These are notes on a nanobody modelled against 1,4-dihydroxy-2-naphthoyl-CoA hydrolase, a bacterial enzyme. Structures and outcomes alike were computed, read from how convincing a model found each interface; nothing was measured.

Target sequence: MKPGRAESVSPASLEGGVQRREAASPGEAGFSRSAYRRFLAIPTRWMDNDAYGHVNNVTYYSYFDTAVNEHLIRDGGLDIAGGPIIGLVVETGCRFHASLSFPETIDAGLAIERLGTTSVVYRIGLFRRGTDSPAATGRFVHVWVDRATQRPAPVPERIRAALAPLVVPP

Starting binder: QVQLVESGGGLVQSGDSLRLSCTASGRLFNLLEEGWYRQAPGKRRELVADIFFTGITYYADSVKGRFTISRDNTKDTVYLQMNSLKPEDTAVYYCNAFLLGSNRDYWGKGTQVTVSS

A model of the two together, with the target as the first chain:
């Protein structure tokens, strides 16, 4: 029996109209780097490993916060000390696909699944540098609030402008 | 499948009140928020009032103090009490729900509110 070989596999029909299917469930979205719009390199640290030699699963959530807040501060102008409107986390979730370990560098991918008036749903993927499959995929949800009253408030315009380019189709 | 059905719209005079209702059919898995949007002719749809799964609310500046959003979890129904209506409140009002479980927005078909001077 001769081993089967595909001579080549063409991409799906890219000429003509784009076929759009419903987005996969949150746990299936984001399985490649192309599902993200921005990346932040995060070096792991000696203390990130637990006793078994892998990054402790709770540390993954710190990478989510780092990726989100780095973008908000750097590109969105978030003033964490004095800004009147801030983002509060109301939900975070993570699916773990592979281990990470010090001294690997993490490429944290960021995209926006929903940019609402007062709420933002972030997609986050943690990739070991040099790979296209994520070690973890996560969802991170902000509600933007007035710092003084803690009541919901619209996403500030500069923040919205920094997030809008990262929005992905559902 | 989630469907949202609005009711309670109509024609009223300036200064009158109306109460809109939005009842969901189907399960609201991991609901993040429900809200009321409105769209006047020639204008973009705008968020009027929003209620989060925690019960915390948001109101647009144009309606603060006049409109109240509330939710009856036992009936899966969201209400918008609209007091001191003005002609500027004339619009089609839409109910919205966003579910984290499906990562989707769901919209009602809308109900017309017309406020005559």
């Amino acid at each position: 029996m001769k081993p089967g070989r595909a001579e080549s596999v063409s991409p799906a029909s890219l000429e003509g109209g784009v076929q759009r299917r419903e987005a996969a469930s949150p746990g299936e979205a984001g399985f490649s780097r192309s599902a993200y719009r921005r990346f932040l390199a995060i070096p792991t640290r000696w203390m990130d490993n637990d006793a078994y030699g892998h990054v402790n699963n709770v540390t993954y959530y710190s990478y989510f916060d780092t990726a989100v807040n780095e973008h908000l501060i750097r590109d969105g102008g978030l003033d964490i000390a004095g800004g009147p409107i801030i983002g509060l986390v109301v939900e975070t979730g993570c699916r773990f696909h592979a281990s990470l370990s010090f001294p690997e560098t993490i490429d944290a991918g960021l995209a926006i699944e929903r940019l609402g008036t007062t709420s933002v749903v972030y997609r986050i993927g943690l990739f070991r540098r040099g790979t296209d499959s994520p070690a973890a995929t996560g969802r991170f949800v902000h509600v933007w609030v007035d710092r003084a009253t803690q009541r919901p408030a619209p996403v500030p315009e500069r923040i919205r402008a920094a997030l809008a380019p990262l929005v992905v189709p559902p | 499948q989630v469907q949202l059905v609005e009711s309670g719209g109509g024609l009223v005079q300036s200064g009158d009140s109306l109460r809109l209702s939005c009842t969901a059919s189907g399960r609201l898995f991991n609901l993040l928020e429900e809200g009321w949007y409105r769209q006047a002719p020639g204008k973009r749809r705008e968020l009027v009032a929003d209620i989060f799964f925690t019960g915390i609310t948001y109101y647009a500046d144009s309606v603060k103090g006049r409109f109240t959003i509330s939710r009856d979890n036992t009936k899966d129904t969201v209400y918008l009490q609209m007091n001191s209506l003005k002609p500027e409140d004339t619009a089609v009002y839409y109910c919205n729900a966003f579910l984290l479980g499906s990562n989707r927005d769901y919209w009602g078909k809308g109900t017309q509110v017309t406020v005559s001077s």

Binder residues are numbered straight along the chain, not by an antibody scheme. In the starting model, all three CDR loops met the target. In CDR1, L32 lay against target V141, while E33 made a salt bridge with target R114 and a hydrogen bond to S119. In CDR2, F52, I56 and Y58 covered a patch around V143, T118 and the loop P152, A153, P154, with framework L47 on T117. In CDR3, F98 packed against R114 and V121, L100 against R139 and V141, N103 hydrogen-bonded to E113, and D105 made a second salt bridge with R114. This was the first working design.

## Trial 1: F53L + R104Y

The edits changed a CDR2 phenylalanine to leucine and a CDR3 arginine to tyrosine. With F53L + R104Y, predicted binding weakened sharply, and the working design stayed as it was. Before the edits, F53 only grazed target V90 and R104 had no steady partner. Afterwards the model gave no trustworthy placement, so no new contacts can be read. The old contacts do not explain so large a drop, and the pair leaves open which edit mattered.

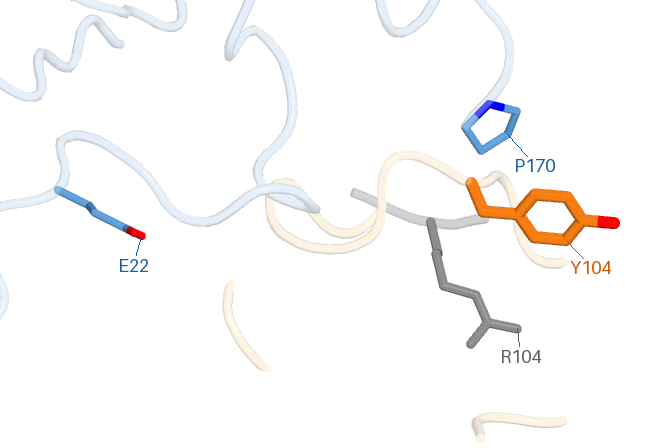
R104Y in close-up, with the old side chain gray, the new one orange, and target residues E22 and P170 blue. Dashes in these pictures mark polar contacts in a single prediction; some don't hold up in repeat predictions, and the text doesn't count them.

## Trial 2: T57I

This edit replaced a small polar CDR2 residue with a larger, greasy one. With T57I, the binder was predicted to hold the target more firmly, and the edit was carried forward. T57 had lightly touched target R151 and P152; I57 kept only a light touch on P152. The clearer changes were nearby: F52 now packed on S119 and F53 on V90, while N103 lost its hydrogen bond to E113. Perhaps the isoleucine helped CDR2 settle, but its own contacts do not show how.

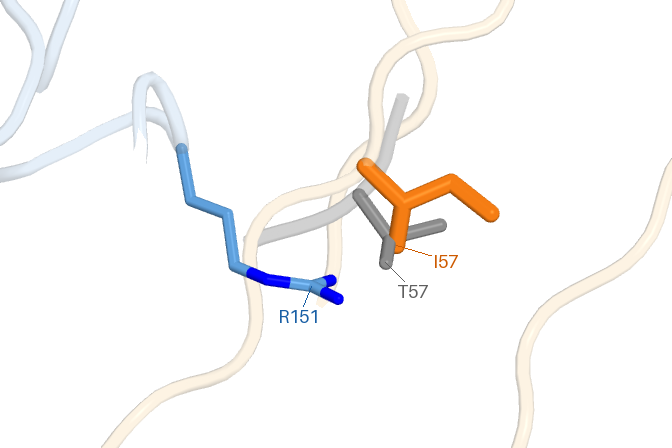
T57I in close-up, with target residue R151.

## Trial 3: E33D

Here a CDR1 acid was shortened by one carbon, its negative charge intact. Logged for E33D: binder likely on par with the working design, which was therefore kept. E33 had paired with target R114 and hydrogen-bonded to S119. D33 kept the salt bridge but lost the hydrogen bond, and the binder shifted somewhat in its pose. The likely reading is that the charge opposite R114 counted for more than the bond to S119.

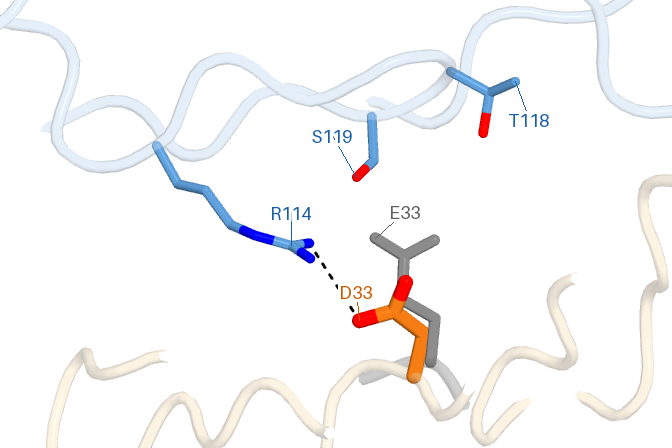
E33D in close-up, with target residues R114, T118 and S119.

## Trial 4: L100A

This edit cut a CDR3 leucine back to a single methyl group. The L100A variant was predicted to lose a great deal of affinity for the target, and it was set aside. L100 had packed on target V121, R139 and V141, and its backbone had hydrogen-bonded to R139. A100 kept only a slight touch on R139. N103 regained its hydrogen bond to E113, evidently without making up the difference. The loss of greasy bulk between the two valines is the probable cause.

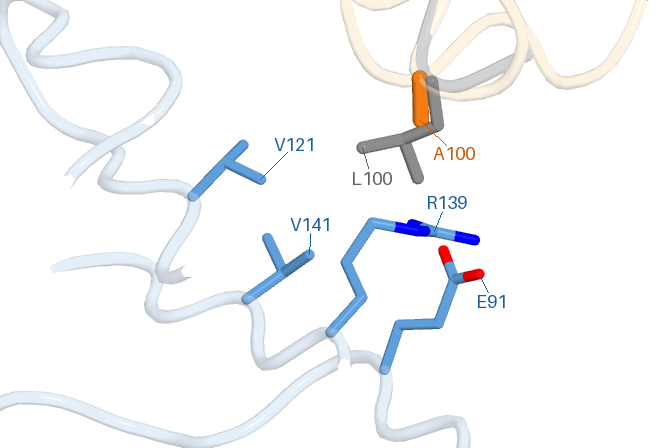
L100A in close-up, with target residues E91, V121, R139 and V141.

## Trial 5: F53R + L100A

The same alanine was tried again, now beside an arginine in CDR2. With F53R + L100A, predicted binding weakened sharply, and the working design stood. F53 had packed on target V90; R53 instead formed a salt bridge with E91. A100 this time kept the backbone hydrogen bond and its packing on R139, but not the contacts with V121 and V141, and L32 came away from V141. Since L100A alone had also fared far worse, the new salt bridge evidently did not rescue it. What F53R does by itself remains unknown.

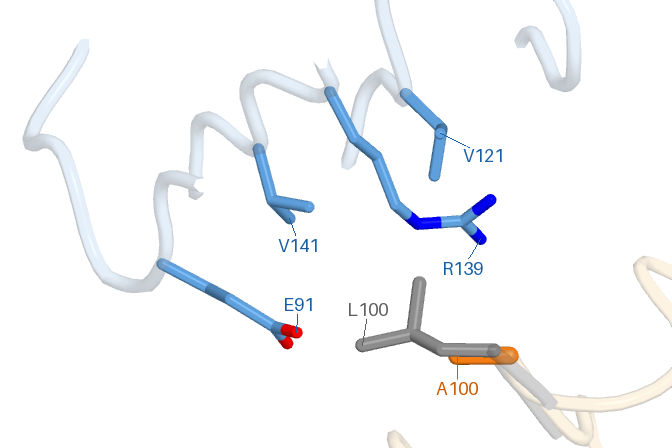
L100A in close-up, as modelled alongside F53R, with target residues E91, V121, R139 and V141.

## Trial 6: E33L + F98Y + N103E

Three edits came together: an acid to leucine in CDR1, and in CDR3 a phenylalanine to tyrosine and an asparagine to glutamate. With E33L + F98Y + N103E, the binder was predicted to hold the target far less firmly, and none was kept. Beforehand, E33 had bonded with target R114 and S119, F98 had packed on R114 and V121, and N103 had rested on E113. The model found no dependable pose for the variant. E33L removed the charge facing R114, and N103E put a negative charge where E113 had been the neighbor; either could have hurt, but the trial cannot separate them.

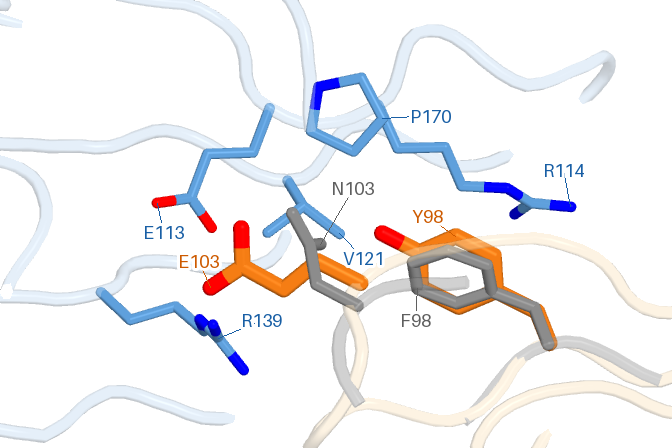
N103E and F98Y laid onto the earlier design's pose, with target residues E113, R114, V121, R139 and P170.

## Trial 7: E33N

This edit swapped the CDR1 acid for a neutral, polar asparagine. Logged for E33N: binder likely much looser than the working design, which was kept. In place of E33's salt bridge with target R114 and hydrogen bond to S119, N33 made one hydrogen bond to R114. D33 had also lost S119 and held level, so the missing negative charge is the likelier reason for the fall.

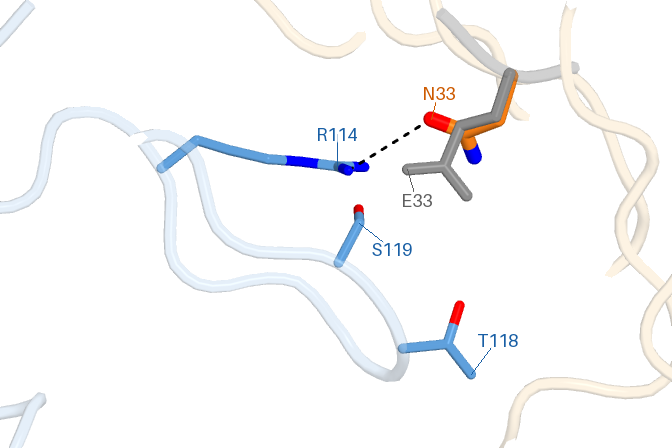
E33N in close-up, with target residues R114, T118 and S119.

## Trial 8: F53K + T54V + F98Y

Two CDR2 edits, to lysine and valine, joined a CDR3 phenylalanine-to-tyrosine change. The F53K + T54V + F98Y variant was predicted to gain affinity for the target, and all three edits were carried forward. K53 gave up F53's packing on target V90 and found no steady contact; V54, like T54, had none. Y98 packed on R114 and E113 and hydrogen-bonded to E113, where F98 had packed on R114 and V121.

Elsewhere, Y37 gained a hydrogen bond to T117, the backbone of G101 one to E113, and N103 packing on P170. F52 lost P152, Y58 lost A153, and L100 lost its backbone bond to R139. Tyrosine's added hydroxyl may have helped, but the gain belongs to the set.

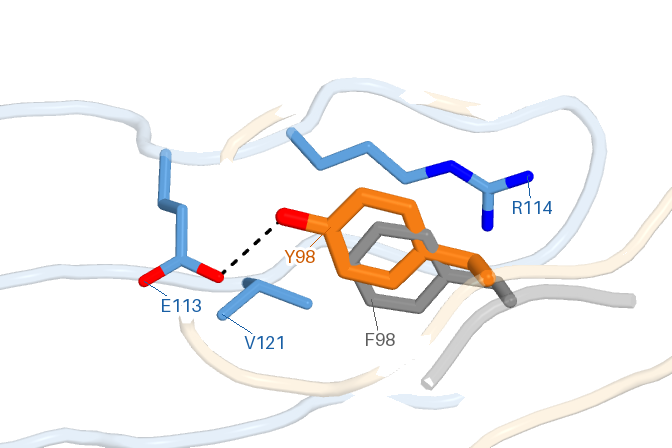
F98Y in close-up, with target residues E113, R114 and V121.

## Trial 9: D50S + I56L

Both edits fell in or beside CDR2: an acid became a small polar serine, and isoleucine became leucine. With D50S + I56L, predicted binding improved, and both were carried forward. D50 had only brushed target T118, and S50 had no steady contact. I56 had packed on P152; L56 packed on P152 and V143. V54 now reached V90, Y58 regained A153, and L100 regained V141. In exchange, the hydrogen bonds from Y37 to T117 and from Y98 and the G101 backbone to E113 disappeared. Wider greasy contact in CDR2 is a plausible reason, though the two edits were not separated.

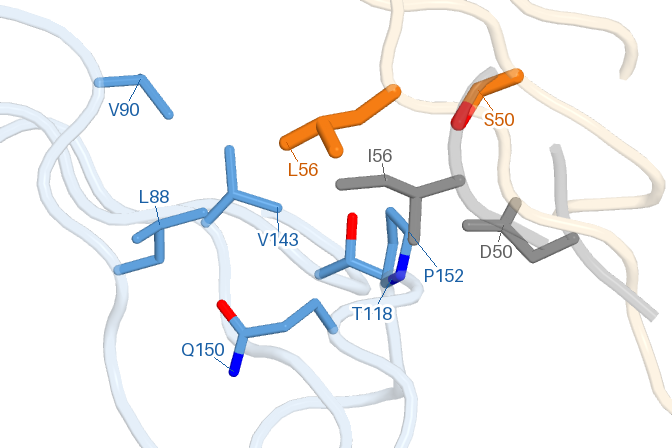
I56L and D50S in close-up, with target residues L88, V90, T118, V143, Q150 and P152.

## Trial 10: E33G + L56D

One edit stripped the side chain from position 33; the other put an acid in place of L56. With E33G + L56D, the binder was predicted to hold the target far less firmly, and the working design remained. E33 had held target R114 and S119, and L56 had packed on V143 and P152. No reliable pose emerged for the variant. Losing the charge at 33 and placing one in a greasy patch are both plausible faults, but their shares are unknown.

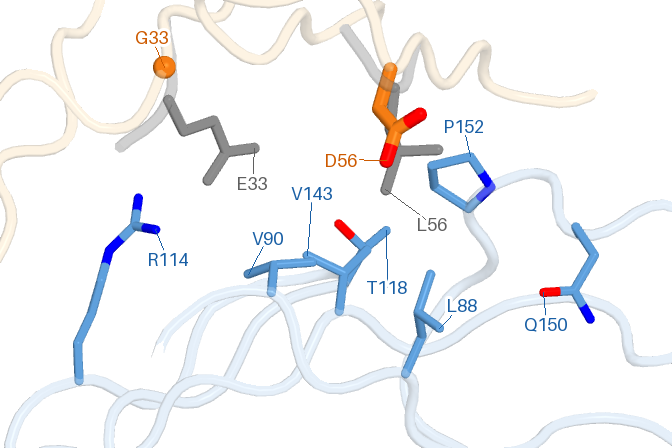
L56D and E33G laid onto the earlier design's pose, with target residues L88, V90, R114, T118, V143, Q150 and P152.

## Trial 11: G26A

This edit added one methyl group at the start of CDR1. Logged for G26A: binder likely on par with the working design, which was kept. Neither G26 nor A26 had a steady target contact. L100 lost its packing on target V141, yet the prediction barely moved. With so small a change away from the interface, a level result is unsurprising.

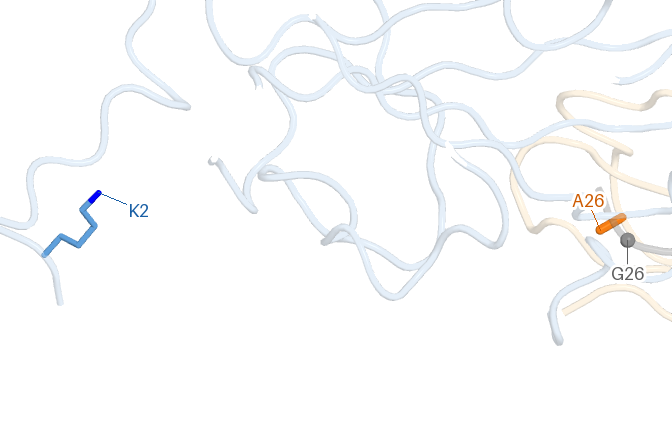
G26A in close-up, with target residue K2.

## Trial 12: Y98K + N103S

In CDR3, an aromatic became a charged lysine and an asparagine became a shorter serine. The Y98K + N103S variant was predicted to lose a great deal of affinity for the target, and neither edit was kept. Y98 had packed on target R114 and V121; K98 packed only on R114. N103's hydrogen bond to E113 gave way to S103 packing on P170. The binder shifted, losing E33's salt bridge with R114 and L100's packing on V141, while the backbones of L99 and S102 gained hydrogen bonds to R114. Lysine's positive charge near R114 probably counted against it, though N103S was never tested alone.

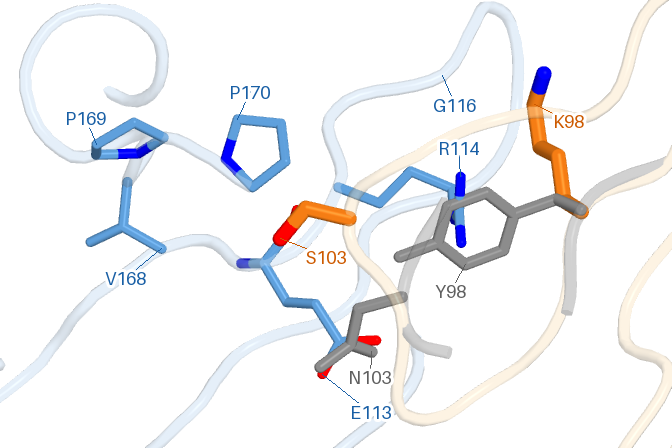
N103S and Y98K, with the old binder laid onto the new pose and target residues E113, R114, G116, V168, P169 and P170.

## Trial 13: E33Q + Y58T + S102N

These edits made E33 neutral, took the ring from Y58 and enlarged S102. With E33Q + Y58T + S102N, predicted binding weakened sharply, and the working design stood. E33 had held target R114 and S119, Y58 had packed on T118, P152, A153 and P154, and S102 had touched nothing steadily. The model could not place the variant reliably. Losing the charge or the broad ring could each be to blame; the trial does not say which.

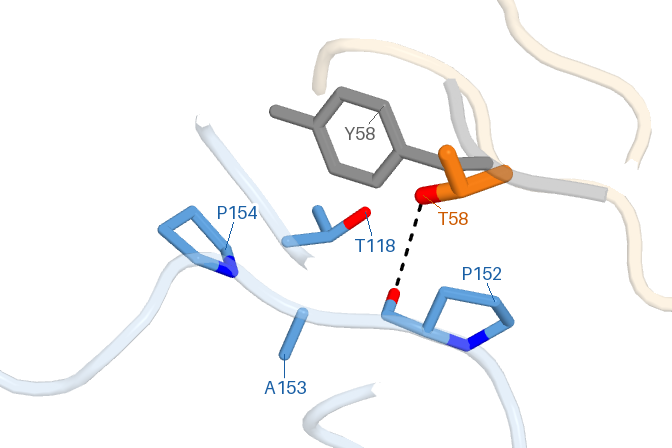
Y58T in close-up, with target residues T118, P152, A153 and P154.

## Trial 14: L32Y

This edit put a bulky aromatic in place of a CDR1 leucine. With L32Y, the binder was predicted to hold the target far less firmly, and the edit was dropped. L32 had packed on target V141; Y32 packed on V141 and V90. F52 also gained P152, Y98 gained a hydrogen bond to E113, and N103 exchanged its bond to E113 for packing on P170. On paper the contacts grew, so they do not explain the fall. The larger ring may simply have fitted poorly.

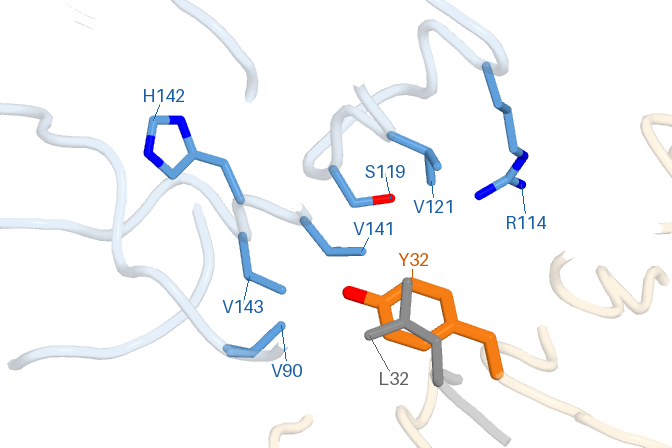
L32Y in close-up, with target residues V90, R114, S119, V121, V141, H142 and V143.

## Trial 15: L100D

Here the CDR3 leucine became an acid. Logged for L100D: binder likely looser than the working design, which was kept. L100 had packed on target V121, R139 and V141, with a backbone hydrogen bond to R139. D100 made a salt bridge with R139 but sat near the like-charged E91, and the greasy packing was gone. N103 also lost its bond to E113. The new salt bridge probably could not repay the lost packing.

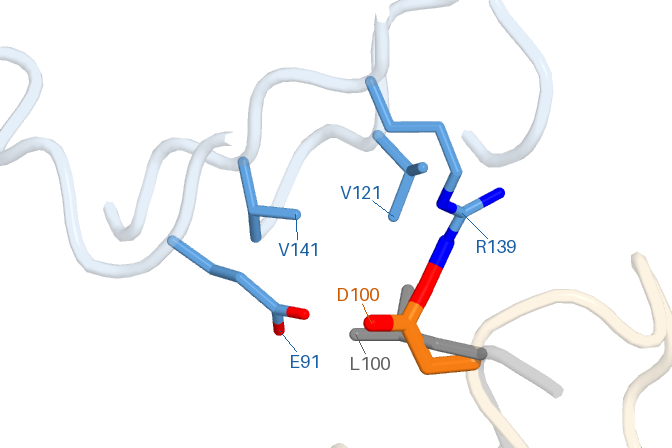
L100D in close-up, with target residues E91, V121, R139 and V141.

## Trial 16: N96K + S102N

A lysine entered at the base of CDR3, along with an asparagine at 102. The N96K + S102N variant was predicted to lose affinity for the target, and the working design stayed. N96 had barely met target R114; K96 placed a second positive charge near it. Position 102 again had no steady contact. E33 lost its hydrogen bond to S119, and N103 its bond to E113. Repulsion between K96 and R114 is a fair inference, though S102N was not isolated.

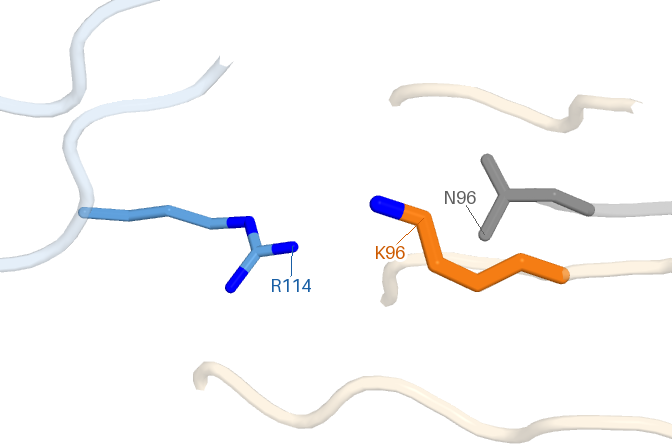
N96K in close-up, with target residue R114.

## Where the design ended

The best design overall was the one from trial 9: the starting binder plus D50S, F53K, T54V, I56L, T57I and F98Y. It was predicted to bind far better than the start.

Final binder: QVQLVESGGGLVQSGDSLRLSCTASGRLFNLLEEGWYRQAPGKRRELVASIFKVGLIYYADSVKGRFTISRDNTKDTVYLQMNSLKPEDTAVYYCNAYLLGSNRDYWGKGTQVTVSS

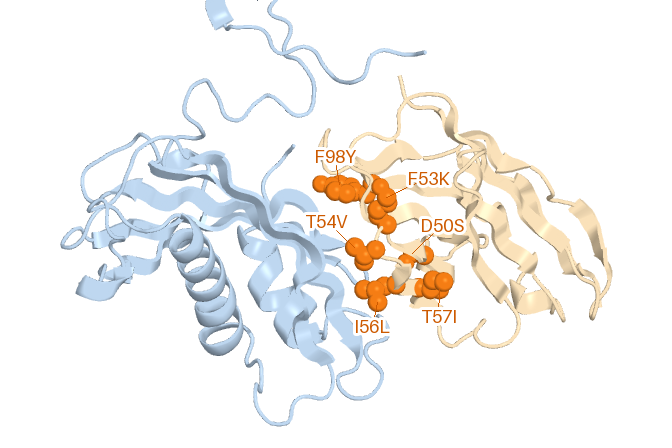
The whole final complex, with the target pale blue, the binder pale orange, and the side chains that differ from the start shown as orange spheres.

## What this target wants from a binder

The predictions favor a negative charge at position 33, facing target R114: aspartate held level with glutamate, while neutral asparagine fell far behind. D105 made the same kind of salt bridge but was never varied. They also favor leucine at 100, against V121, R139 and V141, since both alanine and aspartate lost ground, and leucine rather than tyrosine at 32.

In CDR2, they favor greasy side chains over the V90, V143 and P152 surface, with isoleucine at 57 the one gain seen alone. Leucine at 56 and valine at 54 arrived in winning groups, so their own worth is less certain. The broad contact of Y58 seems worth keeping, though its loss was tested only in company. At 98, an aromatic ring looks suitable; tyrosine appeared in both a winning and a losing group.

The predictions advise against added positive charge near R114, as lysine at 96 or 98 suggested, and against an acid at 56, with the caution that each came with another edit. A new salt bridge was no substitute for lost packing at 100. The N103 bond to E113 came and went without tracking the outcome, so it makes a poor guide by itself.